Shaping a nanobody against an aminopyrimidine aminohydrolase

The surface this nanobody covers is mostly helical, a patch where hydrophobic side chains lie among polar and charged ones. It belongs to an aminopyrimidine aminohydrolase from Pseudomonadota. Every structure and binding outcome described here is computed, and none rests on a laboratory measurement.

The target sequence is: MTTRSDWNAWAASRESARITDWLREISEPDWSATVNHPLFDALAEGRLVGGDFAAYMVQDYGFVDPFTALIGHAIGHAPSMADRVVLGQFMGMLTSDENSTFQRTFDAFEVPASLREAPDYLPQTLAFRELLHDTGQGGDYAEILTVLVVTEWVYLEWALRVTRVDGLHPLMGEWIDLHDNPAFQEFVAWLRQRLDEEAAALDDTAFARMAERFRDTVAKERAFHDAVQPR

The starting nanobody is: QVQLVESGGGLVQAGGSLRLSCTASGRTSSLNYVAWFRQAPGKEREFLATVDWDDGSTYYMDSVKGRFTISRDKGKNTVYLQMDSLKPEDTAVYYCTAAKFRFSAKYYWGQGTQVTVSS

Structure prediction before any mutation:
């Protein structure tokens, strides 16, 4: 059975089958393990102490540089100005509101300058940074969209799922706000529809590579959150 | 301050049509992002369609493409959602939203208008 034939079989019993719904399903249990990760519950419920939140954010900030570069590659390889408008506006948010949230978190929790400038990245952080870099260097718009769909959709789903306690630290609340707002909901919806469209035009070899990259990215998301979870 | 006022919701039979309106008042000159969302009971809010306020270009989710049409009238500060071939699964509260640009810190929302599609 080819990867394309697996998709065709899955879709055949469904009236409005979407390739990205299938990609999510073949990424179980890693998908659910990431979206339901106890780290996010601890964050929202006020059980993640400030030092543990800061440690998580130091590692997660290690993705911002290669991720913004990946968005730059997406903009450059996009097939239309319409795609570039959406991606460019997202780049604006990454380099303003999101970057500011990291910097203010580092200030509020007194993260030393040495850790901000030269963090001791976990192996799982380094592996994810490598995925982001290699995907961008590959220069394939469908492959870039694949990684973006995973990274943003996972974050949307956990952020919509969690329930905040009253009095949550403002920066912890802001981290959730960045990922559960209507603009982000639109962006994830747009990314998914764009990947569904691009994927439909792929040959069988490229389709299989896309599916493997989707699963690999989900697995790396899970591995990162498992590794950064406080003990 | 910006206020968005929605109208045109109601009860309609499957296969029917409705036209929703959303009129903006106040300091509207800098608002370039305009969109329709909906939320069914027990479901997450869902993006449906957007229109570029300046050039009128549109984008639709596949779930509504070909059935729904977003448009705007700059002279009336109004955005419309023409909904045709309505299905029971279109039952939801429909919201318009506007902002300076996509990913703005501040979004303006209408109060929502209920659309109920009976089978």
């Amino acid at each position: 059975m080819t990867t394309r034939s697996d998709w065709n079989a899955w879709a055949a019993s469904r009236e409005s089958a979407r390739i990205t719904d299938w990609l999510r399903e073949i990424s179980e249990p890693d998908w659910s393990a990431t979206v339901n990760h106890p780290l996010f519950d601890a964050l929202a419920e006020g059980r993640l102490v400030g030092g543990d939140f800061a440690a998580y954010m130091v590692q997660d900030y290690g993705f911002v540089d290669p991720f913004t570069a990946l968005i730059g590659h997406a903009i450059g390889h996009a097939p239309s100005m319409a795609d570039r408008v959406v991606l460019g506006q997202f780049m604006g948010m990454l380099t303003s509101d999101e970057n500011s949230t990291f910097q203010r978190t580092f200030d509020a929790f007194e993260v030393p300058a040495s850790l901000r400038e030269a963090p001791d990245y976990l192996p799982q952080t380094l592996a994810f940074r490598e995925l982001l870099h290699d995907t961008g260097q590959g220069g394939d718009y469908a492959e870039i969209l694949t990684v973006l769909v995973v990274t943003e959709w996972v974050y949307l789903e956990w952020a919509l799922r969690v329930t905040r306690v009253d009095g949550l630290h403002p920066l912890m609340g802001e981290w959730i706000d960045l990922h559960d707002n209507p603009a982000f909901q639109e962006f994830v919806a747009w990314l998914r529809q764009r990947l569904d469209e691009e994927a439909a035009a792929l040959d069988d070899t490229a389709f299989a590579r896309m599916a493997e990259r989707f699963r690999d990215t989900v697995a790396k998301e899970r591995a990162f959150h498992d590794a950064v979870q406080p003990r | 301050q910006v206020q968005l006022v929605e109208s045109g919701g109601g009860l309609v039979q499957a296969g029917g049509s409705l036209r929703l309106s959303c009129t903006a008042s106040g300091r509207t000159s800098s608002l370039n992002y305009v969109a329709w969302f909906r939320q069914a009971p027990g479901k997450e809010r869902e993006f449906l369609a957007t229109v570029d306020w300046d050039d009128g270009s549109t984008y639709y989710m596949d779930s509504v493409k070909g059935r729904f049409t977003i448009s705007r009238d700059k002279g009336k500060n109004t955005v419309y959602l023409q909904m045709d071939s309505l299905k029971p699964e279109d039952t939801a509260v429909y919201y318009c939203t506007a902002a300076k640009f996509r990913f703005s810190a501040k979004y303006y929302w209408g109060q929502g208008t209920q659309v109920t599609v009976s089978s």

Residues are numbered sequentially along each chain, without an antibody numbering scheme. At the outset, the binder's CDR3 loop lies against target residues including Q89, F90 and M93, while its framework reaches P182, E186 and Q193. Each candidate is built on the best sequence so far, the working design, and is compared with it.

What happens when the binder's T50, in CDR2, becomes valine? With T50V, the modelled interface improves greatly. Threonine only grazes the target's E186, and valine does the same, so the contacts do not explain a gain of this size. The two side chains have nearly the same shape, with a methyl group in valine where threonine has a hydroxyl. One possibility is that this spot suits a nonpolar group better than a hydroxyl that needs a partner. T50V enters the working design.

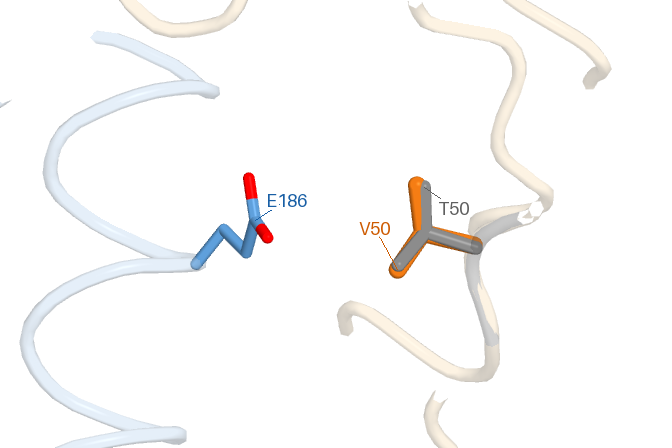
T50V beside the target's E186, with the old side chain in gray, the new one in orange and target residues in blue. The close-ups each come from a single predicted structure, whose polar contacts are dashed; some don't hold up in repeat predictions, and the text doesn't count them.

How does tryptophan fare in place of the binder's R102, in CDR3? The predicted effect of R102W is strongly negative. Arginine lies against the target's V86, Q89 and E186, donating a hydrogen bond to Q89 and forming a salt bridge with E186. With tryptophan, the nanobody can no longer be placed reliably on the target. A rigid, neutral ring cannot pair charges with glutamate or reach as flexibly between polar partners, which is a likely cause. R102 stays.

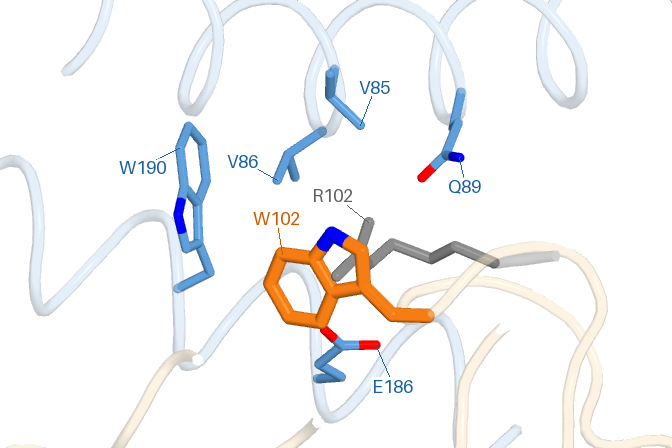
R102W, with the variant laid onto the earlier design's pose, near the target's V85, V86, Q89, E186 and W190.

What does Y59F, which removes a hydroxyl from the binder's CDR2, do? Predicted binding is reduced. Tyrosine rests on the target's W190 and hydrogen bonds to Q193. Phenylalanine touches both residues but cannot make that bond. Nearby, the binder's M61 loses contact with Q193, and its D62 comes close to the similarly charged D196 of the target. The hydroxyl seems to help hold this edge of the interface in position, and the working design keeps tyrosine.

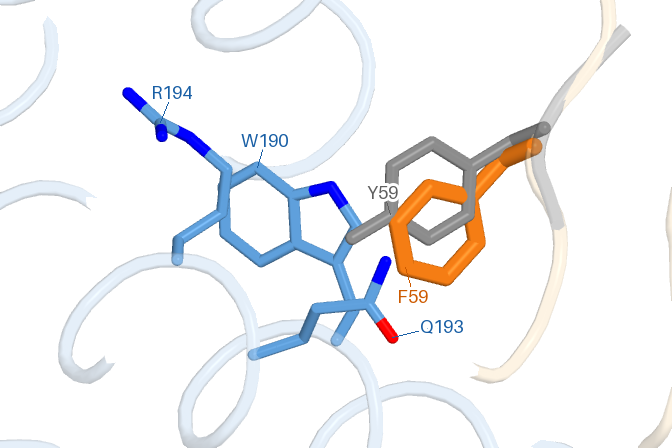
Y59F with the target's W190, Q193 and R194.

And if the binder's position 102 carries tyrosine? R102Y is computed to be highly unfavorable. No dependable binding pose emerges to replace the one in which arginine engages the target's Q89 and E186. Tyrosine can donate a hydrogen bond, but like tryptophan it lacks a positive charge and a long, flexible chain. Together the two candidates suggest that bulk and some polarity are not enough here. Arginine is retained.

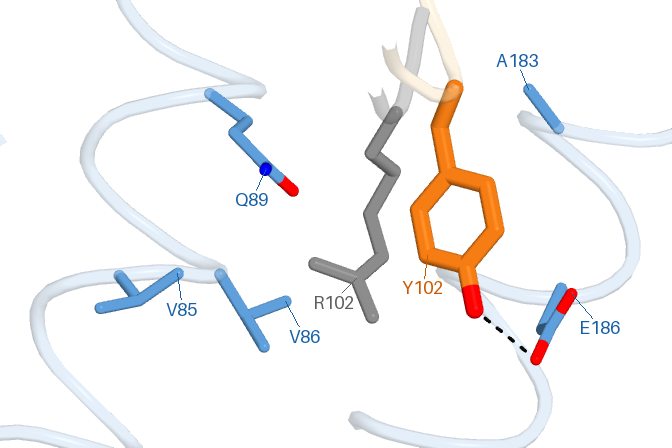
R102Y among the target's V85, V86, Q89, A183 and E186.

What comes of F101R, one step earlier in the binder's CDR3? The modelled interface improves. Phenylalanine merely brushes the target's Q89, and arginine makes no persistent contact of its own. The differences appear elsewhere: the binder's Y33, F37 and F47 now meet the target's A183, Q185 and A189, respectively, while its E44 leaves L160 and its R102 leaves V86. Trading an underused hydrophobic ring for a water-friendly side chain may let the nanobody settle differently, though that is an indirect inference. F101R is carried forward.

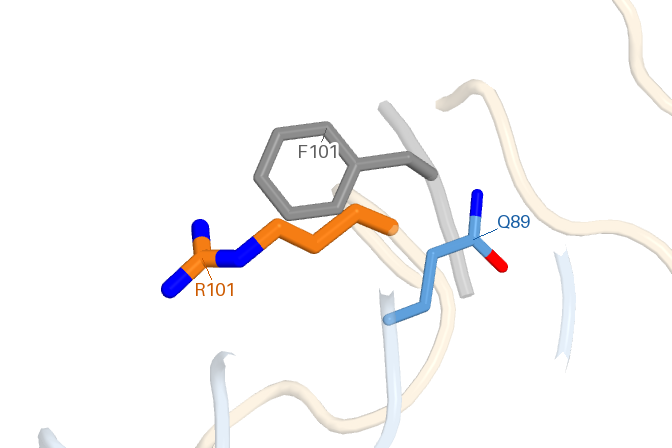
F101R near the target's Q89.

What if the binder's CDR3 takes F103L and Y107S together? The pair is expected to reduce affinity sharply. In the working design, F103 nestles among the target's Q89, F90, M93, A183 and F187, a largely hydrophobic group. Y107 covers N181, P182 and A183 and hydrogen bonds to N181. With the smaller side chains, the model finds no convincing arrangement for the complex. Losing so much aromatic surface is a plausible reason, but the blame cannot be divided between the substitutions. Neither is kept.

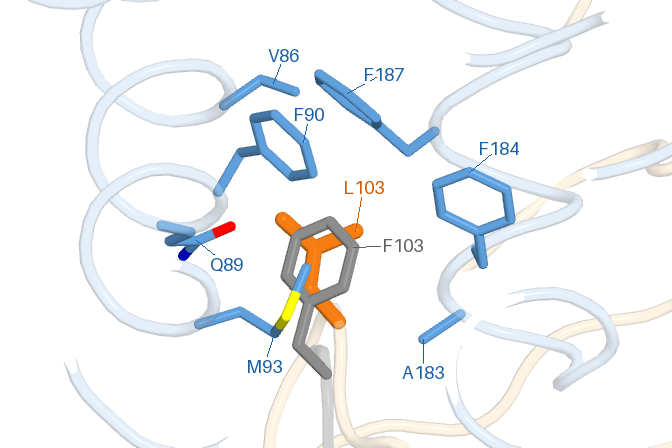
F103L with the target's V86, Q89, F90, M93, A183, F184 and F187.

How does the larger ring of Y59W play out in the binder's CDR2? The predicted effect is negative. Tryptophan lies against the target's W190 and Q193 without reproducing tyrosine's hydrogen bond. The binder's V50 gains packing on E186 and its D62 gains a hydrogen bond to Q193, but M61 loses Q193 and R102 no longer packs against E186. Phenylalanine and tryptophan both preserve ring contact and both fall short, which points to the placement of tyrosine's hydroxyl. Y59 remains.

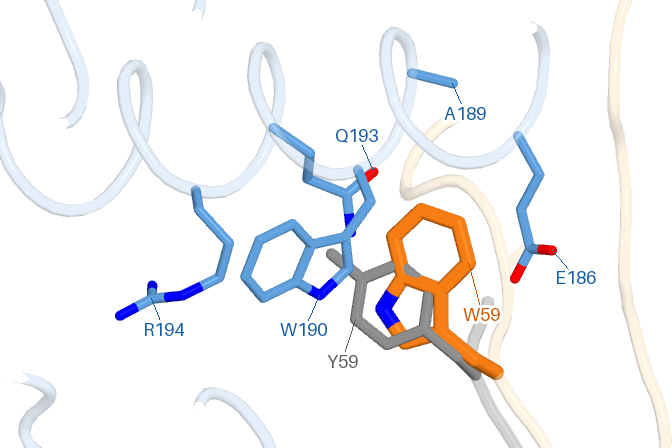
Y59W alongside the target's E186, A189, W190, Q193 and R194.

What do D52L and S57F, both in the binder's CDR2, do in combination? Predicted binding is improved. Neither the aspartate nor the serine has a lasting contact with the target. Phenylalanine now lies across the target's A82, V85 and V86, small nonpolar side chains well suited to a flat ring, while leucine lightly touches V85 and Q89. Elsewhere, the binder's V50 packs against E186, its Y59 packs against Q193, and its R101 forms a salt bridge with the target's D97. Covering new hydrophobic surface is a reasonable explanation, although this candidate does not separate the two substitutions. Both join the working design.

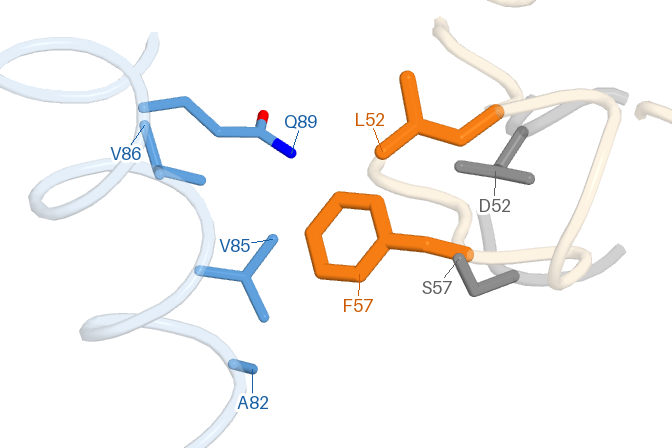
S57F and D52L with the target's A82, V85, V86 and Q89.

Does it matter if the binder takes Y33H in CDR1 along with L52T in CDR2? Predicted binding is essentially unchanged. Histidine preserves tyrosine's hydrogen bond to the target's E186, though not its packing on A183 and E186, and threonine gives up leucine's faint contacts. The binder's R102 regains V86, while R101 loses its salt bridge and Y107 loses its hold on N181. Unless opposing effects cancel, this suggests that position 52 is forgiving and that the hydrogen bond is the main job of position 33. The working design keeps Y33 and L52.

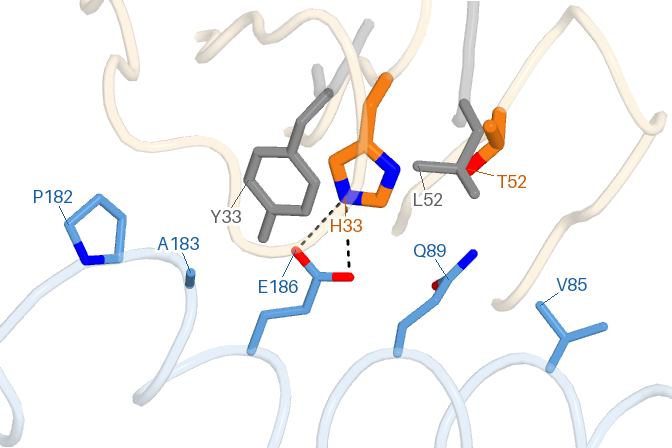
Y33H and L52T near the target's V85, Q89, P182, A183 and E186.

What follows from pairing R102H with Y107L in the binder's CDR3? The modelled interface deteriorates severely, leaving no trustworthy pose. Histidine is shorter than arginine and mostly neutral, so it is a poor stand-in for bridging the target's Q89 and E186. Leucine has neither the broad ring that covers P182 and A183 nor a hydroxyl for N181. Since other replacements of R102 do comparable damage alone, the result says little about position 107 itself. Both substitutions are dropped.

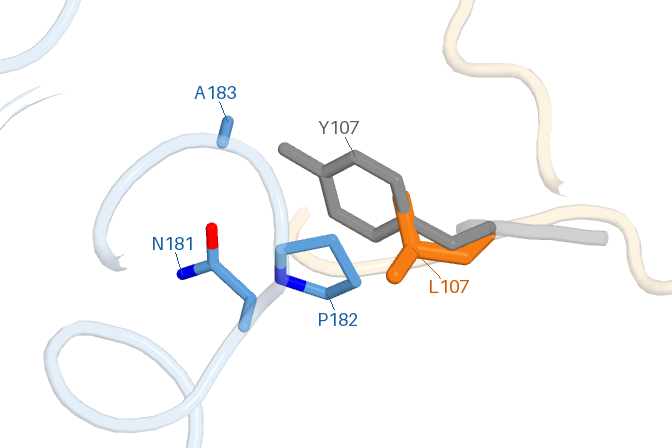
Y107L beside the target's N181, P182 and A183.

How does glutamate do at the binder's position 33? Y33E is computed to be strongly unfavorable. Tyrosine packs against the target's A183 and E186 and donates a hydrogen bond to E186. Glutamate instead puts a negative charge next to that negative side chain. The binder's F57 also slips off A82, and its Y107 loses the hydrogen bond to N181. Histidine, which keeps the bond to E186, is tolerated in the earlier pair, so swapping a donor for a repelling charge is the likely problem. Tyrosine stays.

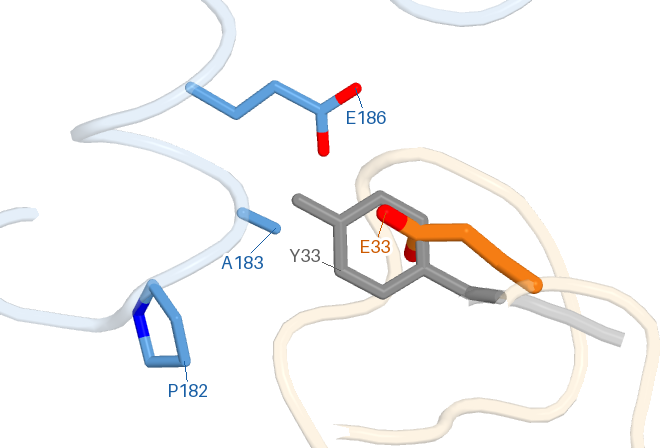
Y33E with the target's P182, A183 and E186.

What about T97Y together with R102M, both in the binder's CDR3? The predicted effect is heavily negative. The binder's T97 sits against the target's P182, where a much larger tyrosine might crowd the interface. Methionine has much of arginine's length and flexibility but cannot supply its salt bridge to E186 or donate its hydrogen bond to Q89. The position of the altered nanobody is too uncertain to check either idea, and the loss of arginine could account for the result alone. The working design takes neither substitution.

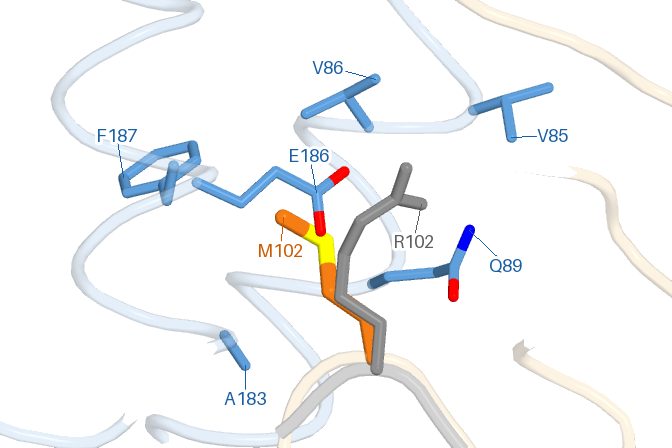
R102M among the target's V85, V86, Q89, A183, E186 and F187.

What does F103W do in the binder's CDR3? The modelled interface comes out about as good as before. Tryptophan keeps phenylalanine's contacts with the target's Q89, F90, M93, A183 and F187, reaches F184 as well, and hydrogen bonds to the backbone of Q89. Meanwhile, the binder's Y33 leaves A183, its R101 loses the salt bridge to the target's D97, and its Y107 loses the bond to N181. The site appears to accept a larger ring, with local gains perhaps offset by losses around it. F103 is retained.

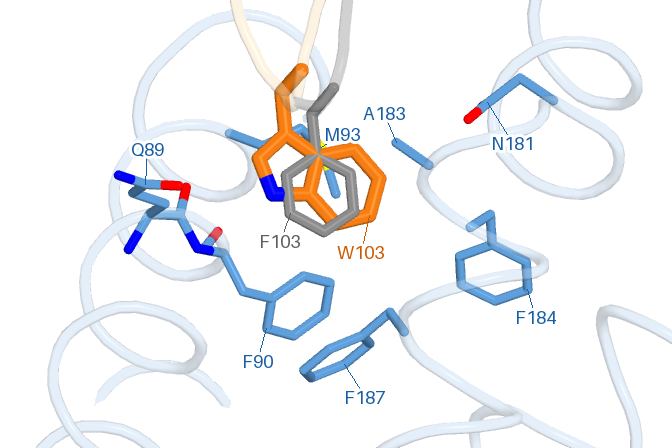
F103W with the target's Q89, F90, M93, N181, A183, F184 and F187.

How do V50R and Y59V fare together in the binder's CDR2? They are expected to reduce affinity substantially. Arginine keeps valine's packing on the target's E186 and adds a salt bridge to it. Valine at position 59, however, only skims E186 and abandons tyrosine's contacts with W190 and Q193. The binder's Y60 loses its backbone hydrogen bond to Q193, and its F57 comes away from A82 and V86. Losing Y59 probably contributes, given the other candidates at that position, but arginine may also be too large for its spot. The new salt bridge does not rescue the pair, and both are discarded.

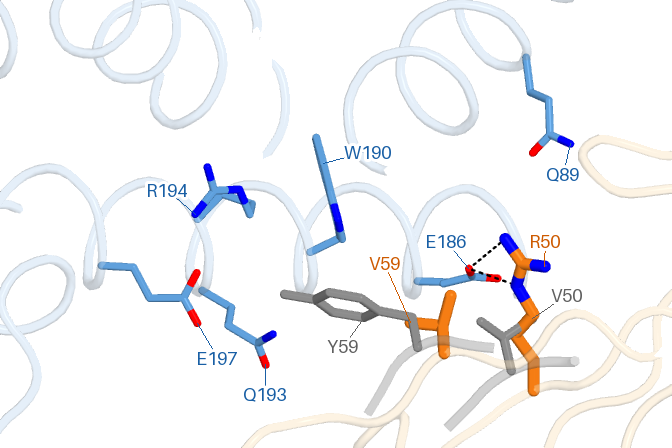
Y59V and V50R near the target's Q89, E186, W190, Q193, R194 and E197.

What happens when the binder combines Y33L in CDR1 with R102Y in CDR3? Predicted binding is greatly reduced, and the complex has no well-defined pose. These substitutions remove both the hydrogen bond from Y33 and the salt bridge from R102 to the target's E186, along with arginine's bond to Q89. R102Y is similarly damaging by itself, so leucine's own effect is unknown, beyond its failure to compensate. Neither is adopted.

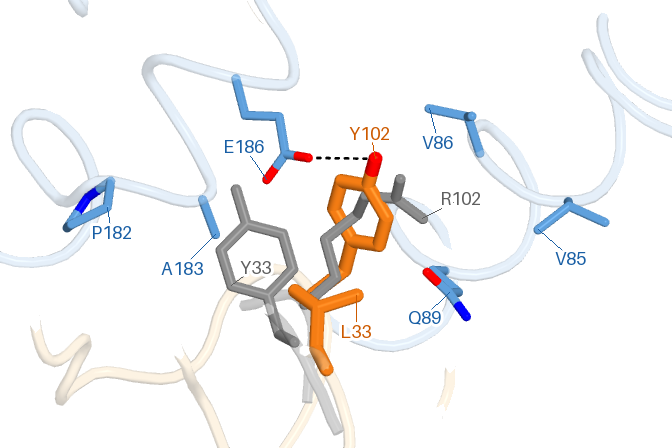
R102Y and Y33L with the target's V85, V86, Q89, P182, A183 and E186.

The best design overall carries T50V, D52L, S57F and F101R. Its modelled interface is greatly improved over the starting one, and its pose is predicted with confidence.

Its sequence is: QVQLVESGGGLVQAGGSLRLSCTASGRTSSLNYVAWFRQAPGKEREFLAVVLWDDGFTYYMDSVKGRFTISRDKGKNTVYLQMDSLKPEDTAVYYCTAAKRRFSAKYYWGQGTQVTVSS

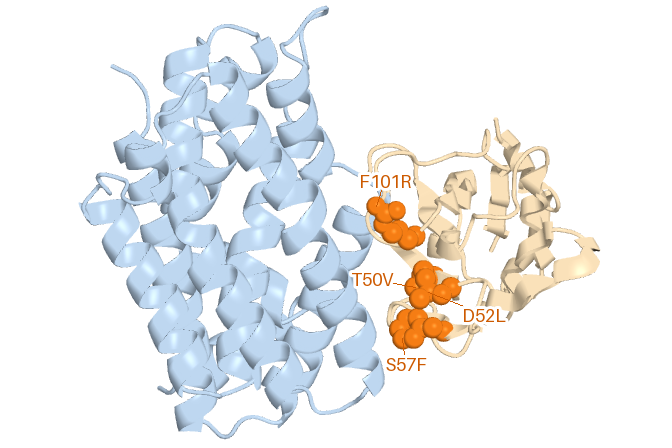
The whole final complex, with the target in pale blue, the binder in pale orange and the side chains that differ from the start as orange spheres.

Against this target, the predictions favor a binder that meets E186 with complementary partners: arginine at position 102, which also reaches Q89, and a hydrogen bond donor such as tyrosine or histidine at position 33. They favor a large aromatic at 103, phenylalanine or tryptophan, against the target's F90, M93 and F187, and tyrosine at 59 to cover W190 while bonding to Q193. The binder's Y107 and its framework residues F37 and W109 surround the target's P182, and F47, Y60, M61 and D62 line the stretch from E186 to Q193, though none of these is tested alone.

The predictions also favor valine over threonine at binder position 50, arginine over phenylalanine at 101, and phenylalanine at 57 over the target's A82, V85 and V86, tested in company with leucine at 52. They weigh against replacing R102 with an aromatic or otherwise neutral side chain, placing a negative charge beside the target's E186, giving up the hydroxyl of Y59, or shrinking F103 and Y107 together.